The target is a phosphoesterase from Shouchella.

Target sequence: MKVLIVSDSHGWQAPLQQVIERHAEEVEQMIHVGDSQLPADAEALLGVHTVAGNCDMPAEFVQERLLTWENVQVWVTHGHLYGVKKSCQTLVAAAKGKGVPVVVYGHTHVAISEMVDGVLCINPGSIRLPRGYEHGTYCIVDVNEGAIAVCYFTIEGRVVEEMSRTFSL

Starting binder, a 65-residue minibinder: RSMSREYFLYMLKKAKYGGLDLEELKDVIINYLEQQGADEELFEFFMGIEDDEELKEEFERLLNQ

The two are predicted to dock like this:
């Protein structure tokens, strides 16, 4: 199962749409992790599981989603309600309290995937305003029988091998 | 697409209550300036503001024009 994950596109509808269209026939699920700064009916978000970030109107999107990758439960939240700019401690504690092995978040604009206290934390970085890297990014997750491969891309579609990692749950 | 005046007023209000930091508010302002077809001088003016309260005040003036 392949999943496209994008975040923090901050009003860049055309580049966001290009990323989505590039992978739409390849992936089974698409997620936008918040701060799209678009209305809920934006064409770029059609068929995309979207959550609200801190720069979104609260009436446009739900705050959180619970999704399934094969038999794996995934919690999707922008992360701004969980202090992720300071640390992932509150986010990870909340994921453990929910019994969810995977959390997808954004807000920091830092592309990173890491196992923290038994919870896989995936941040696709920012489409528009990257931090800690010079290019906008997104990721594709390939889920196969408990192996989770996270592959990062620049917004132009170039693989970022140094950020790409595989995890076993 | 074009964001409503209601969106920008809501985000300014949110920033006044500490719901947006300096960078987040600058990002909202960038979207407004792009939507208005602002020139480079106006863009550079807002992006050069380092004081949080000054940024809120200048954006409020702009929205009320």
């Amino acid at each position: 199962m392949k999943v496209l994950i994008v975040s923090d596109s901050h009003g860049w509808q055309a580049p966001l749409q290009q990323v989505i269209e590039r992978h739409a026939e390849e992936v089974e699920q698409m997620i936008h992790v918040g701060d799209s700064q678009l209305p809920a009916d934006a064409e770029a978000l059609l068929g995309v599981h979207t959550v609200a970030g801190n720069c979104d109107m609260p009436a446009e999107f739900v705050q959180e989603r619970l999704l399934t990758w094969e038999n794996v439960q995934v919690w999707v939240t922008h992360g701004h309600l969980y202090g992720v700019k300071k640390s992932c401690q509150t986010l990870v504690a909340a994921a453990k309290g929910k019994g969810v092995p995977v959390v997808v978040y954004g807000h920091t604009h830092v592309a990173i995937s890491e196992m923290v206290d038994g919870v896989l934390c995936i941040n696709p970085g920012s489409i528009r305003l990257p931090r800690g890297y010079e290019h906008g990014t997104y990721c594709i997750v390939d889920v196969n029988e408990g192996a989770i491969a996270v592959c990062y891309f620049t917004i132009e579609g170039r693989v970022v091998e140094e950020m790409s990692r595989t995890f076993s749950l | 697409r074009s964001m409503s005046r209601e969106y920008f007023l809501y985000m300014l209000k949110k920033a006044k209550y500490g719901g947006l930091d300096l960078e987040e508010l600058k990002d909202v302002i960038i979207n407004y300036l792009e939507q208005q077809g602002a020139d480079e001088e106006l863009f550079e003016f807002f992006m050069g503001i380092e004081d949080d309260e000054e940024l809120k005040e200048e954006f409020e003036r702009l929205l009320n024009q």

The structures described here are computer models, and every statement about better or worse binding comes from computed interface scores, not from laboratory measurement.

The first round made the mutation M3R. M3 sat in the loop at the binder's N-terminus, where its side chain rested against the target's Q37 and L38. With arginine there, the variant was predicted to bind better than the starting design, and it became the running best. R3 still lay along L38 and now also P39, while its side chain hydrogen-bonded to the backbone of L38 and formed a salt bridge with the target's E60. The likely gain is charge pairing: methionine had nothing to offer an acidic neighbor, and arginine did.

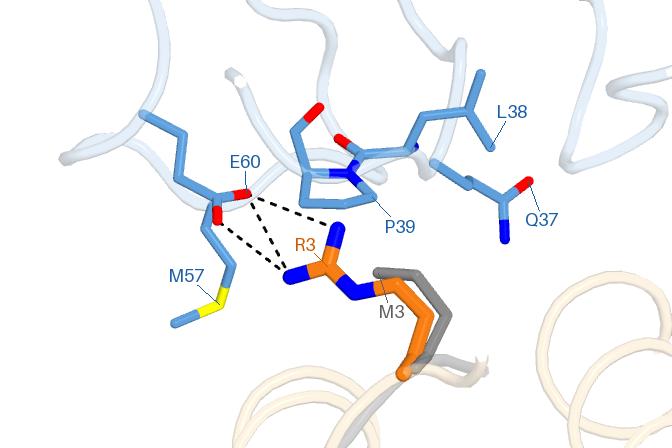
Close-up of M3R, with the old side chain in gray, the new one in orange and the target's Q37, L38, P39, M57 and E60 in blue. These views use one predicted model apiece and draw its polar contacts as dashes; only those that persist from model to model count as bonds in the text.

The second round combined Y7R + L20M. Y7, on the binder's first helix, hydrogen-bonded to the target's Q37 and to the backbone of C55, and its ring lay against Q37 and M57. L20, in the loop between the first two helices, touched N54. The pair ranked far lower than the running best and was dropped. The model could not place either new side chain with confidence, so there are no new contacts to read. Replacing a neutral aromatic ring with a charged chain may well have hurt, but this round cannot separate the two mutations.

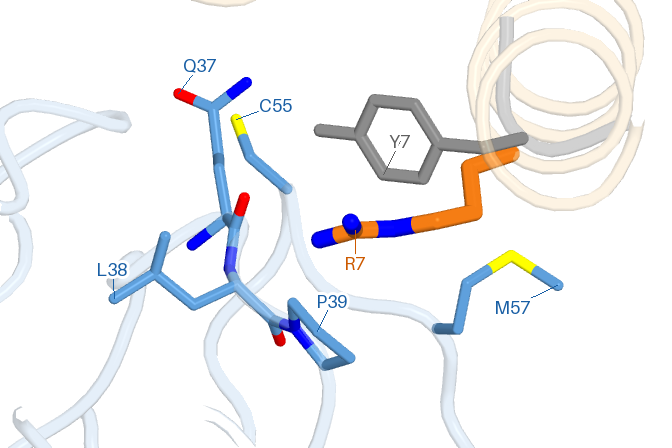
Close-up of Y7R beside the target's Q37, L38, P39, C55 and M57.

Next came D21Y + V28W. D21, in the same loop as L20, formed a salt bridge with the target's K85, and V28, on the second helix, only grazed Q37. The modelled interaction became far weaker, and the running best stayed as it was. Again the model gave no trustworthy placement for the new residues. Tyrosine cannot supply the negative charge that paired with K85, and tryptophan is much bulkier than valine; either could be to blame, or both.

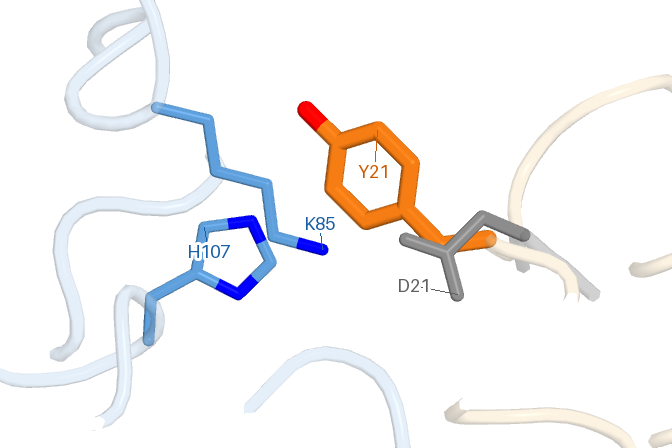
Close-up of D21Y, laid onto the earlier design's pose, with the target's K85 and H107.

The fourth round tested E24L alone. E24, on the second helix, hydrogen-bonded to the target's N54, formed a salt bridge with K85 and touched C55, although it also sat near the like-charged D35. The variant was predicted to bind worse and was not kept. L24 held on to C55 only, and the neighboring D21 lost its own salt bridge with K85. The probable reason is that leucine, being nonpolar, can replace neither the hydrogen bond nor the charge pairing; relief from D35 did not make up for that.

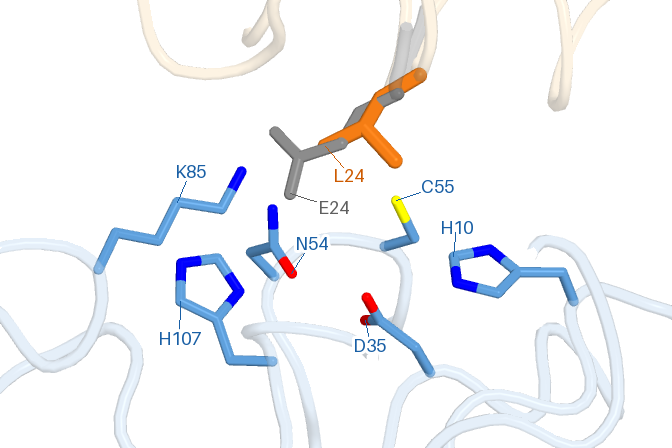
Close-up of E24L with the target's H10, D35, N54, C55, K85 and H107.

M11K followed. M11, on the first helix, nestled against the target's C55 and D56. With lysine in its place the design ranked far lower, so the mutation was discarded. The model offered no reliable position for K11. A plausible reading is that this spot suits a nonpolar side chain, and that the acidic D56 nearby was not enough to make a positive charge welcome.

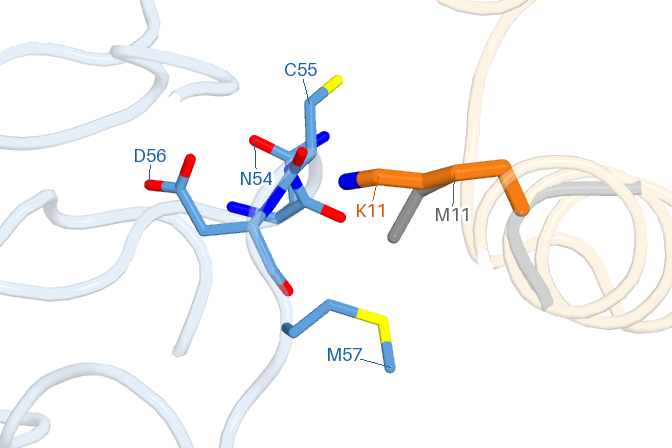
Close-up of M11K, laid onto the earlier design's pose, with the target's N54, C55, D56 and M57.

In the sixth round the mutations were L20I + E34M. L20 touched the target's N54, and E34, on the second helix, formed a salt bridge with R128. Predicted binding was about unchanged, and the pair was not carried forward. I20 kept the N54 contact, as might be expected from a side chain of the same size, while M34 found no lasting partner. Elsewhere, G19 gained a hydrogen bond from its backbone to N54, N31 gained one to Q37, and M11 lost its contact with D56. These gains may have offset the lost salt bridge.

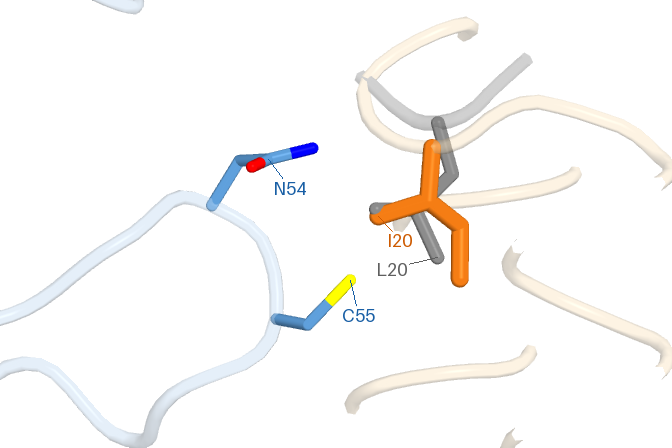
Close-up of L20I with the target's N54 and C55.

The next mutation was D27A, in the second helix. D27 hydrogen-bonded to the target's H10 and Q37 and lay against H10. The modelled interaction became far stronger, and this variant became the running best. A27 still touched H10, and its backbone now hydrogen-bonded to Q37. Since the new residue makes no more contacts than the old one, the contacts alone do not account for so large a gain. One inference is that a negative charge with no positive partner here was a cost, and alanine removed it.

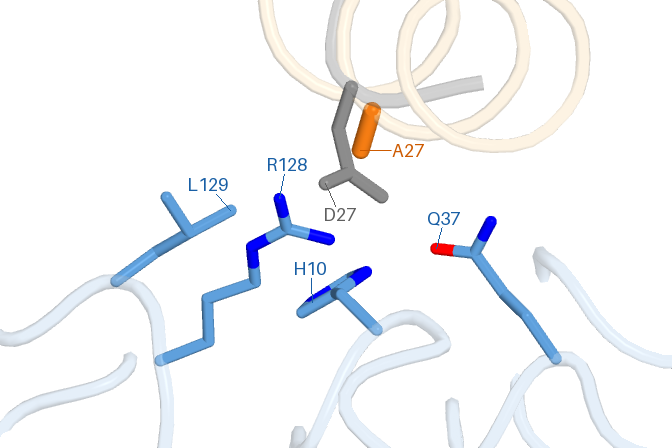
Close-up of D27A with the target's H10, Q37, R128 and L129.

The eighth round tried L20V + A27V. L20 now made only light contact with the target's N54 and C55, while A27 had the contacts just described. The pair ranked about level with the running best, which was retained. V20 touched the target as lightly as before. V27 reached L129 as well as H10 but lost the backbone hydrogen bond to Q37. G19 gained a backbone hydrogen bond to N54, and N31 gained one from its side chain to the backbone of H10; against this, M11 lost D56, E24 lost its salt bridge with K85, and E34 lost the one with R128. The balance of gains and losses fits a flat result.

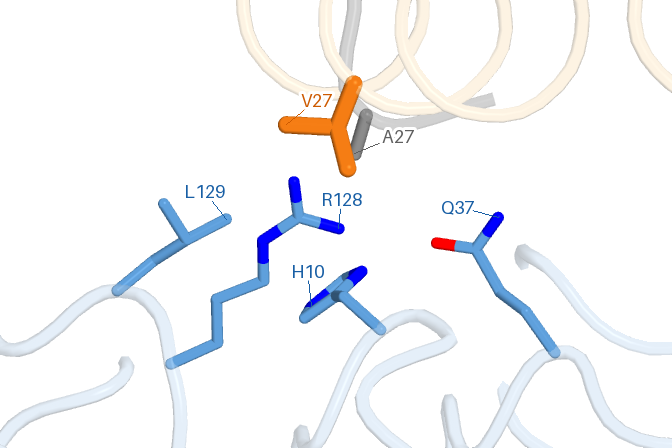
Close-up of A27V with the target's H10, Q37, R128 and L129.

M11L came next, replacing the methionine that lay against the target's C55 and D56. It was predicted to bind far worse, and the running best stood. L11 kept C55 but lost D56. L20 picked up a contact with C55, while R3 lost its contact with L38 and A27 its backbone hydrogen bond to Q37. Leucine is also nonpolar but shorter than methionine, so reach may matter here, though the listed losses look modest for so large a drop.

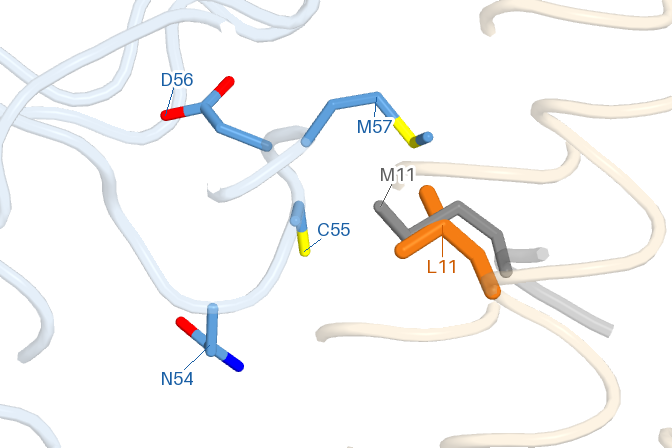
Close-up of M11L with the target's N54, C55, D56 and M57.

The tenth round joined Y10R + E24W. Y10, on the first helix, covered the target's M57 and P58 with its ring; E24 held N54 and K85 and touched C55, close to D35. The pair ranked far lower and went no further. Neither new side chain was placed with confidence. The mutations removed an aromatic ring from a nonpolar patch and a negative charge from beside K85, and either loss could have contributed.

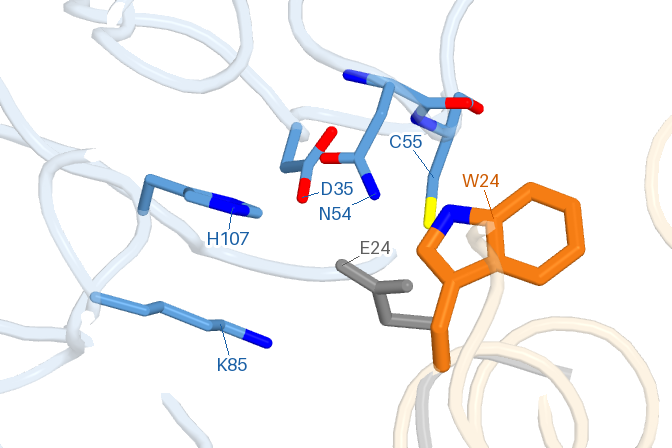
Close-up of E24W, laid onto the earlier design's pose, with the target's D35, N54, C55, K85 and H107.

N31V was tried next. N31, on the second helix, brushed the target's H10, G11 and Q37 without a steady hydrogen bond. The variant was predicted to bind better and replaced the running best. V31 settled against Q37. Probably a polar group with no regular partner was worth less here than a compact nonpolar one.

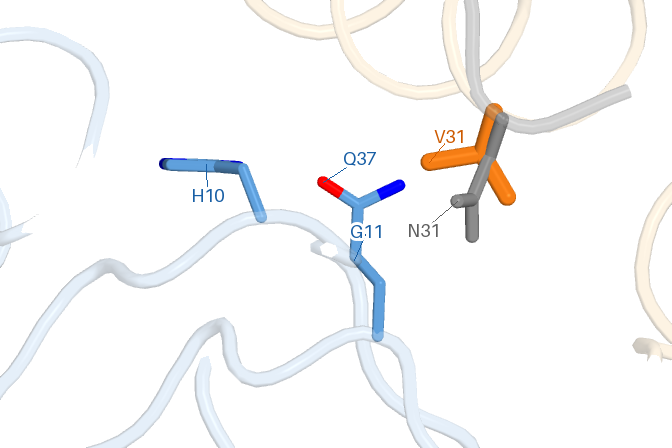
Close-up of N31V with the target's H10, G11 and Q37.

The following round made I30R. I30, also on the second helix, made only slight contact with the target's R128. Predicted binding hardly moved, and the mutation was not adopted. R30 ended up near R128, a like charge that would be expected to repel it. With so little contact at this position to begin with, the effect may simply have been small.

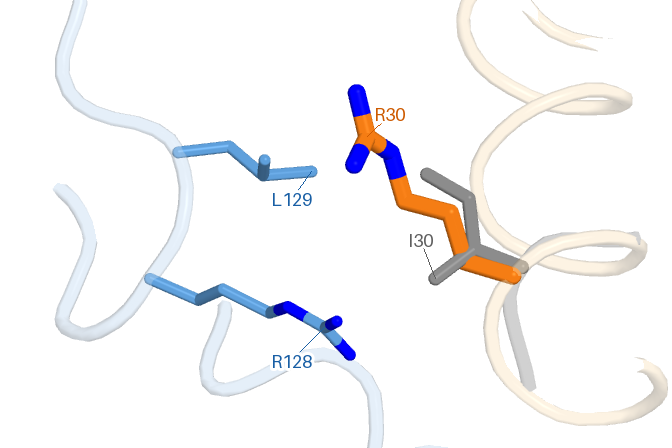
Close-up of I30R with the target's R128 and L129.

V28F came after that. V28 now lay against the target's C55. The modelled interaction became far weaker, and the running best was unchanged. F28 lost C55 and merely skimmed Q37, while V31 lost its contact with Q37. The simplest inference is size: the larger ring did not fit where valine had.

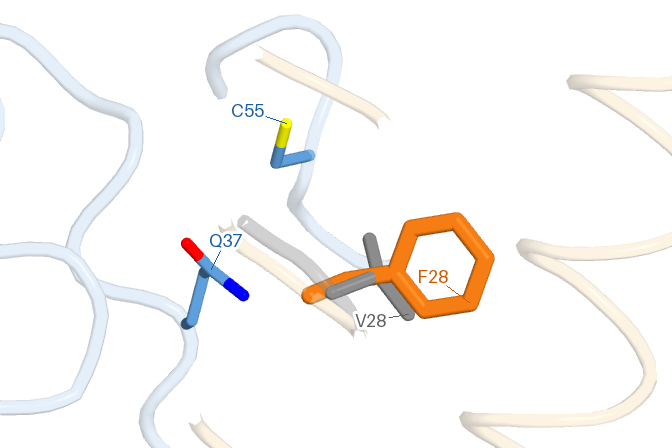
Close-up of V28F with the target's Q37 and C55.

The next round placed a large residue at position 27 with A27Y. A27 touched the target's H10 and hydrogen-bonded to Q37 through its backbone. The variant ranked about the same and was set aside. Y27 kept both interactions, added contacts with H109 and L129, and hydrogen-bonded to R131; M11 also reached M57, and E23 formed a salt bridge with R131. Why so many added contacts brought no predicted gain is not explained by the contacts themselves.

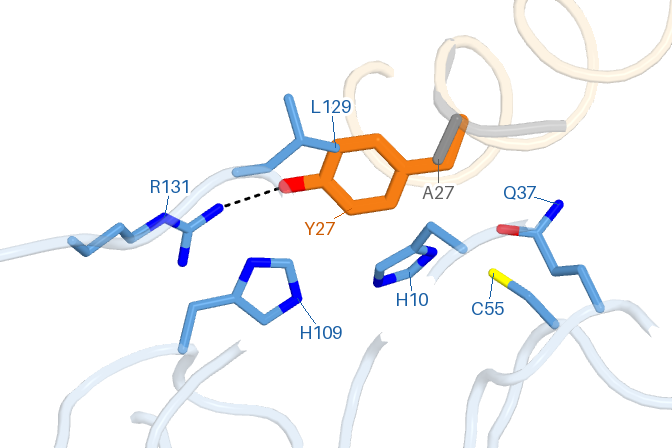
Close-up of A27Y with the target's H10, Q37, C55, H109, L129 and R131.

E23Q was the next mutation. E23, near the start of the second helix, had only passing contact with the target's R131. The result was essentially level, and the running best was kept. Q23 touched R131 just as lightly. Glutamine removes the negative charge, but that charge was not in a steady salt bridge, so there was little to lose.

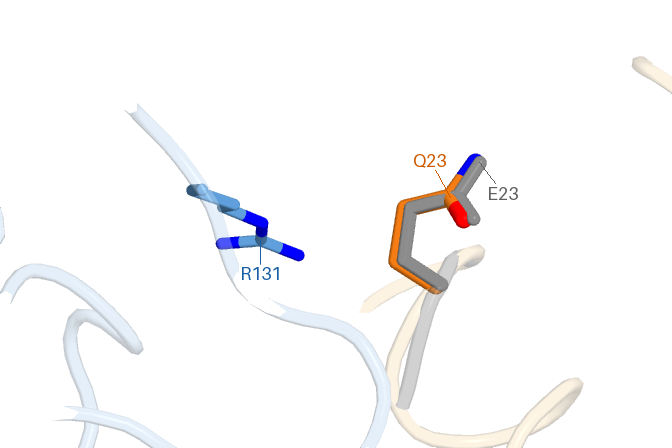
Close-up of E23Q with the target's R131.

Y7R + E24H followed. Y7 hydrogen-bonded to the target's Q37 and to the backbone of C55 and lay against M57; E24 hydrogen-bonded to N54 and paired with K85. The double mutant was predicted to bind far worse and was rejected. R7 formed a salt bridge with E60 and touched P39 and M57, but both of Y7's hydrogen bonds were gone. H24 touched N54 and C55 without E24's hydrogen bond or salt bridge. M11 gained M57, while R3 lost its hold on L38 and P39. A likely problem is that R7 crowded an area R3 already served, though the share due to E24H is unknown.

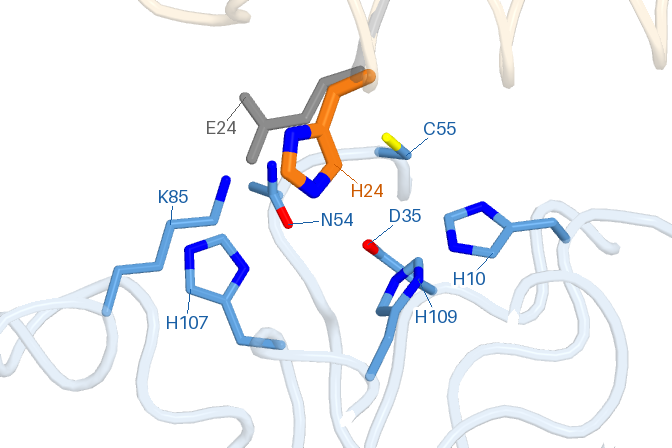
Close-up of E24H with the target's H10, D35, N54, C55, K85, H107 and H109.

The seventeenth round combined K14S + E24D. K14, on the first helix, hydrogen-bonded to the backbone of the target's N54, and E24 had the same two partners as before. The pair ranked higher and became the running best. S14 made no lasting contact, but D24 kept both the hydrogen bond to N54 and the salt bridge with K85, despite lying near D35. G19 gained a backbone hydrogen bond to N54 and L20 a contact with C55, while V31 lost Q37. Aspartate preserves the negative charge that K85 pairs with, but the gain cannot be assigned to either mutation.

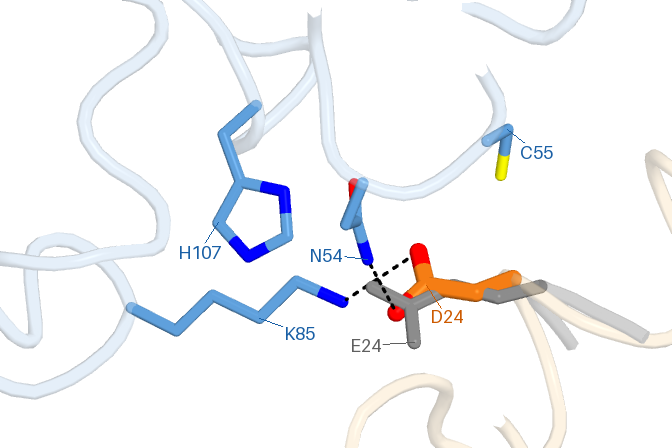
Close-up of E24D with the target's N54, C55, K85 and H107.

That variant was the best design overall, carrying M3R, K14S, E24D, D27A and N31V, and it was predicted to bind far better than the starting design.

Final binder: RSRSREYFLYMLKSAKYGGLDLEDLKAVIIVYLEQQGADEELFEFFMGIEDDEELKEEFERLLNQ

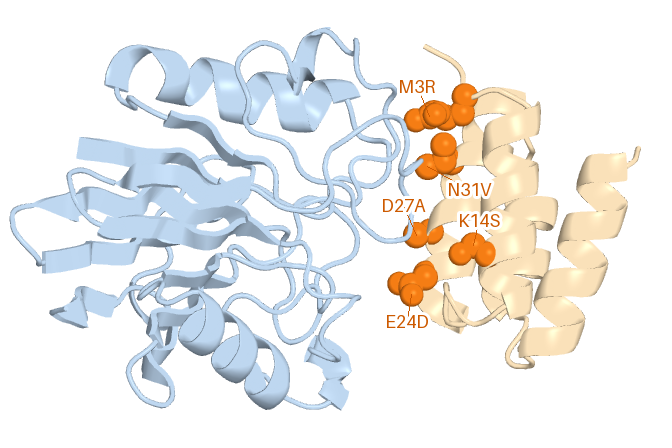
The whole final complex, with the target in pale blue, the binder in pale orange and the side chains that differ from the start as orange spheres.

For this target, the predictions favor a binder whose first helix sets nonpolar and aromatic side chains against the loop from C55 to P58. Position 11 wants methionine: both lysine and leucine were far worse there. Y7 and Y10 appear valuable, but each was replaced only alongside another mutation. In the N-terminal loop, a positive charge at position 3 suits E60.

Beside K85, position 24 wants an acid that also reaches N54. Leucine alone was worse, and tryptophan and histidine failed in combinations, whereas aspartate was accepted together with K14S. D21 probably helps with K85 too, though it was tested only in a pair. On the face of the second helix near H10 and Q37, position 27 favors an uncharged residue, with alanine as good as anything larger, and position 31 favors valine over asparagine. Position 28 should stay small, since phenylalanine alone was far worse. Positions 23 and 30 tolerated change but offered no gain.

What to avoid, then, is bulk at position 28, a positive charge at position 11, the loss of the acid at position 24, and an aspartate at position 27. Extra contacts are not a goal in themselves: A27Y added several and was predicted to bind no better.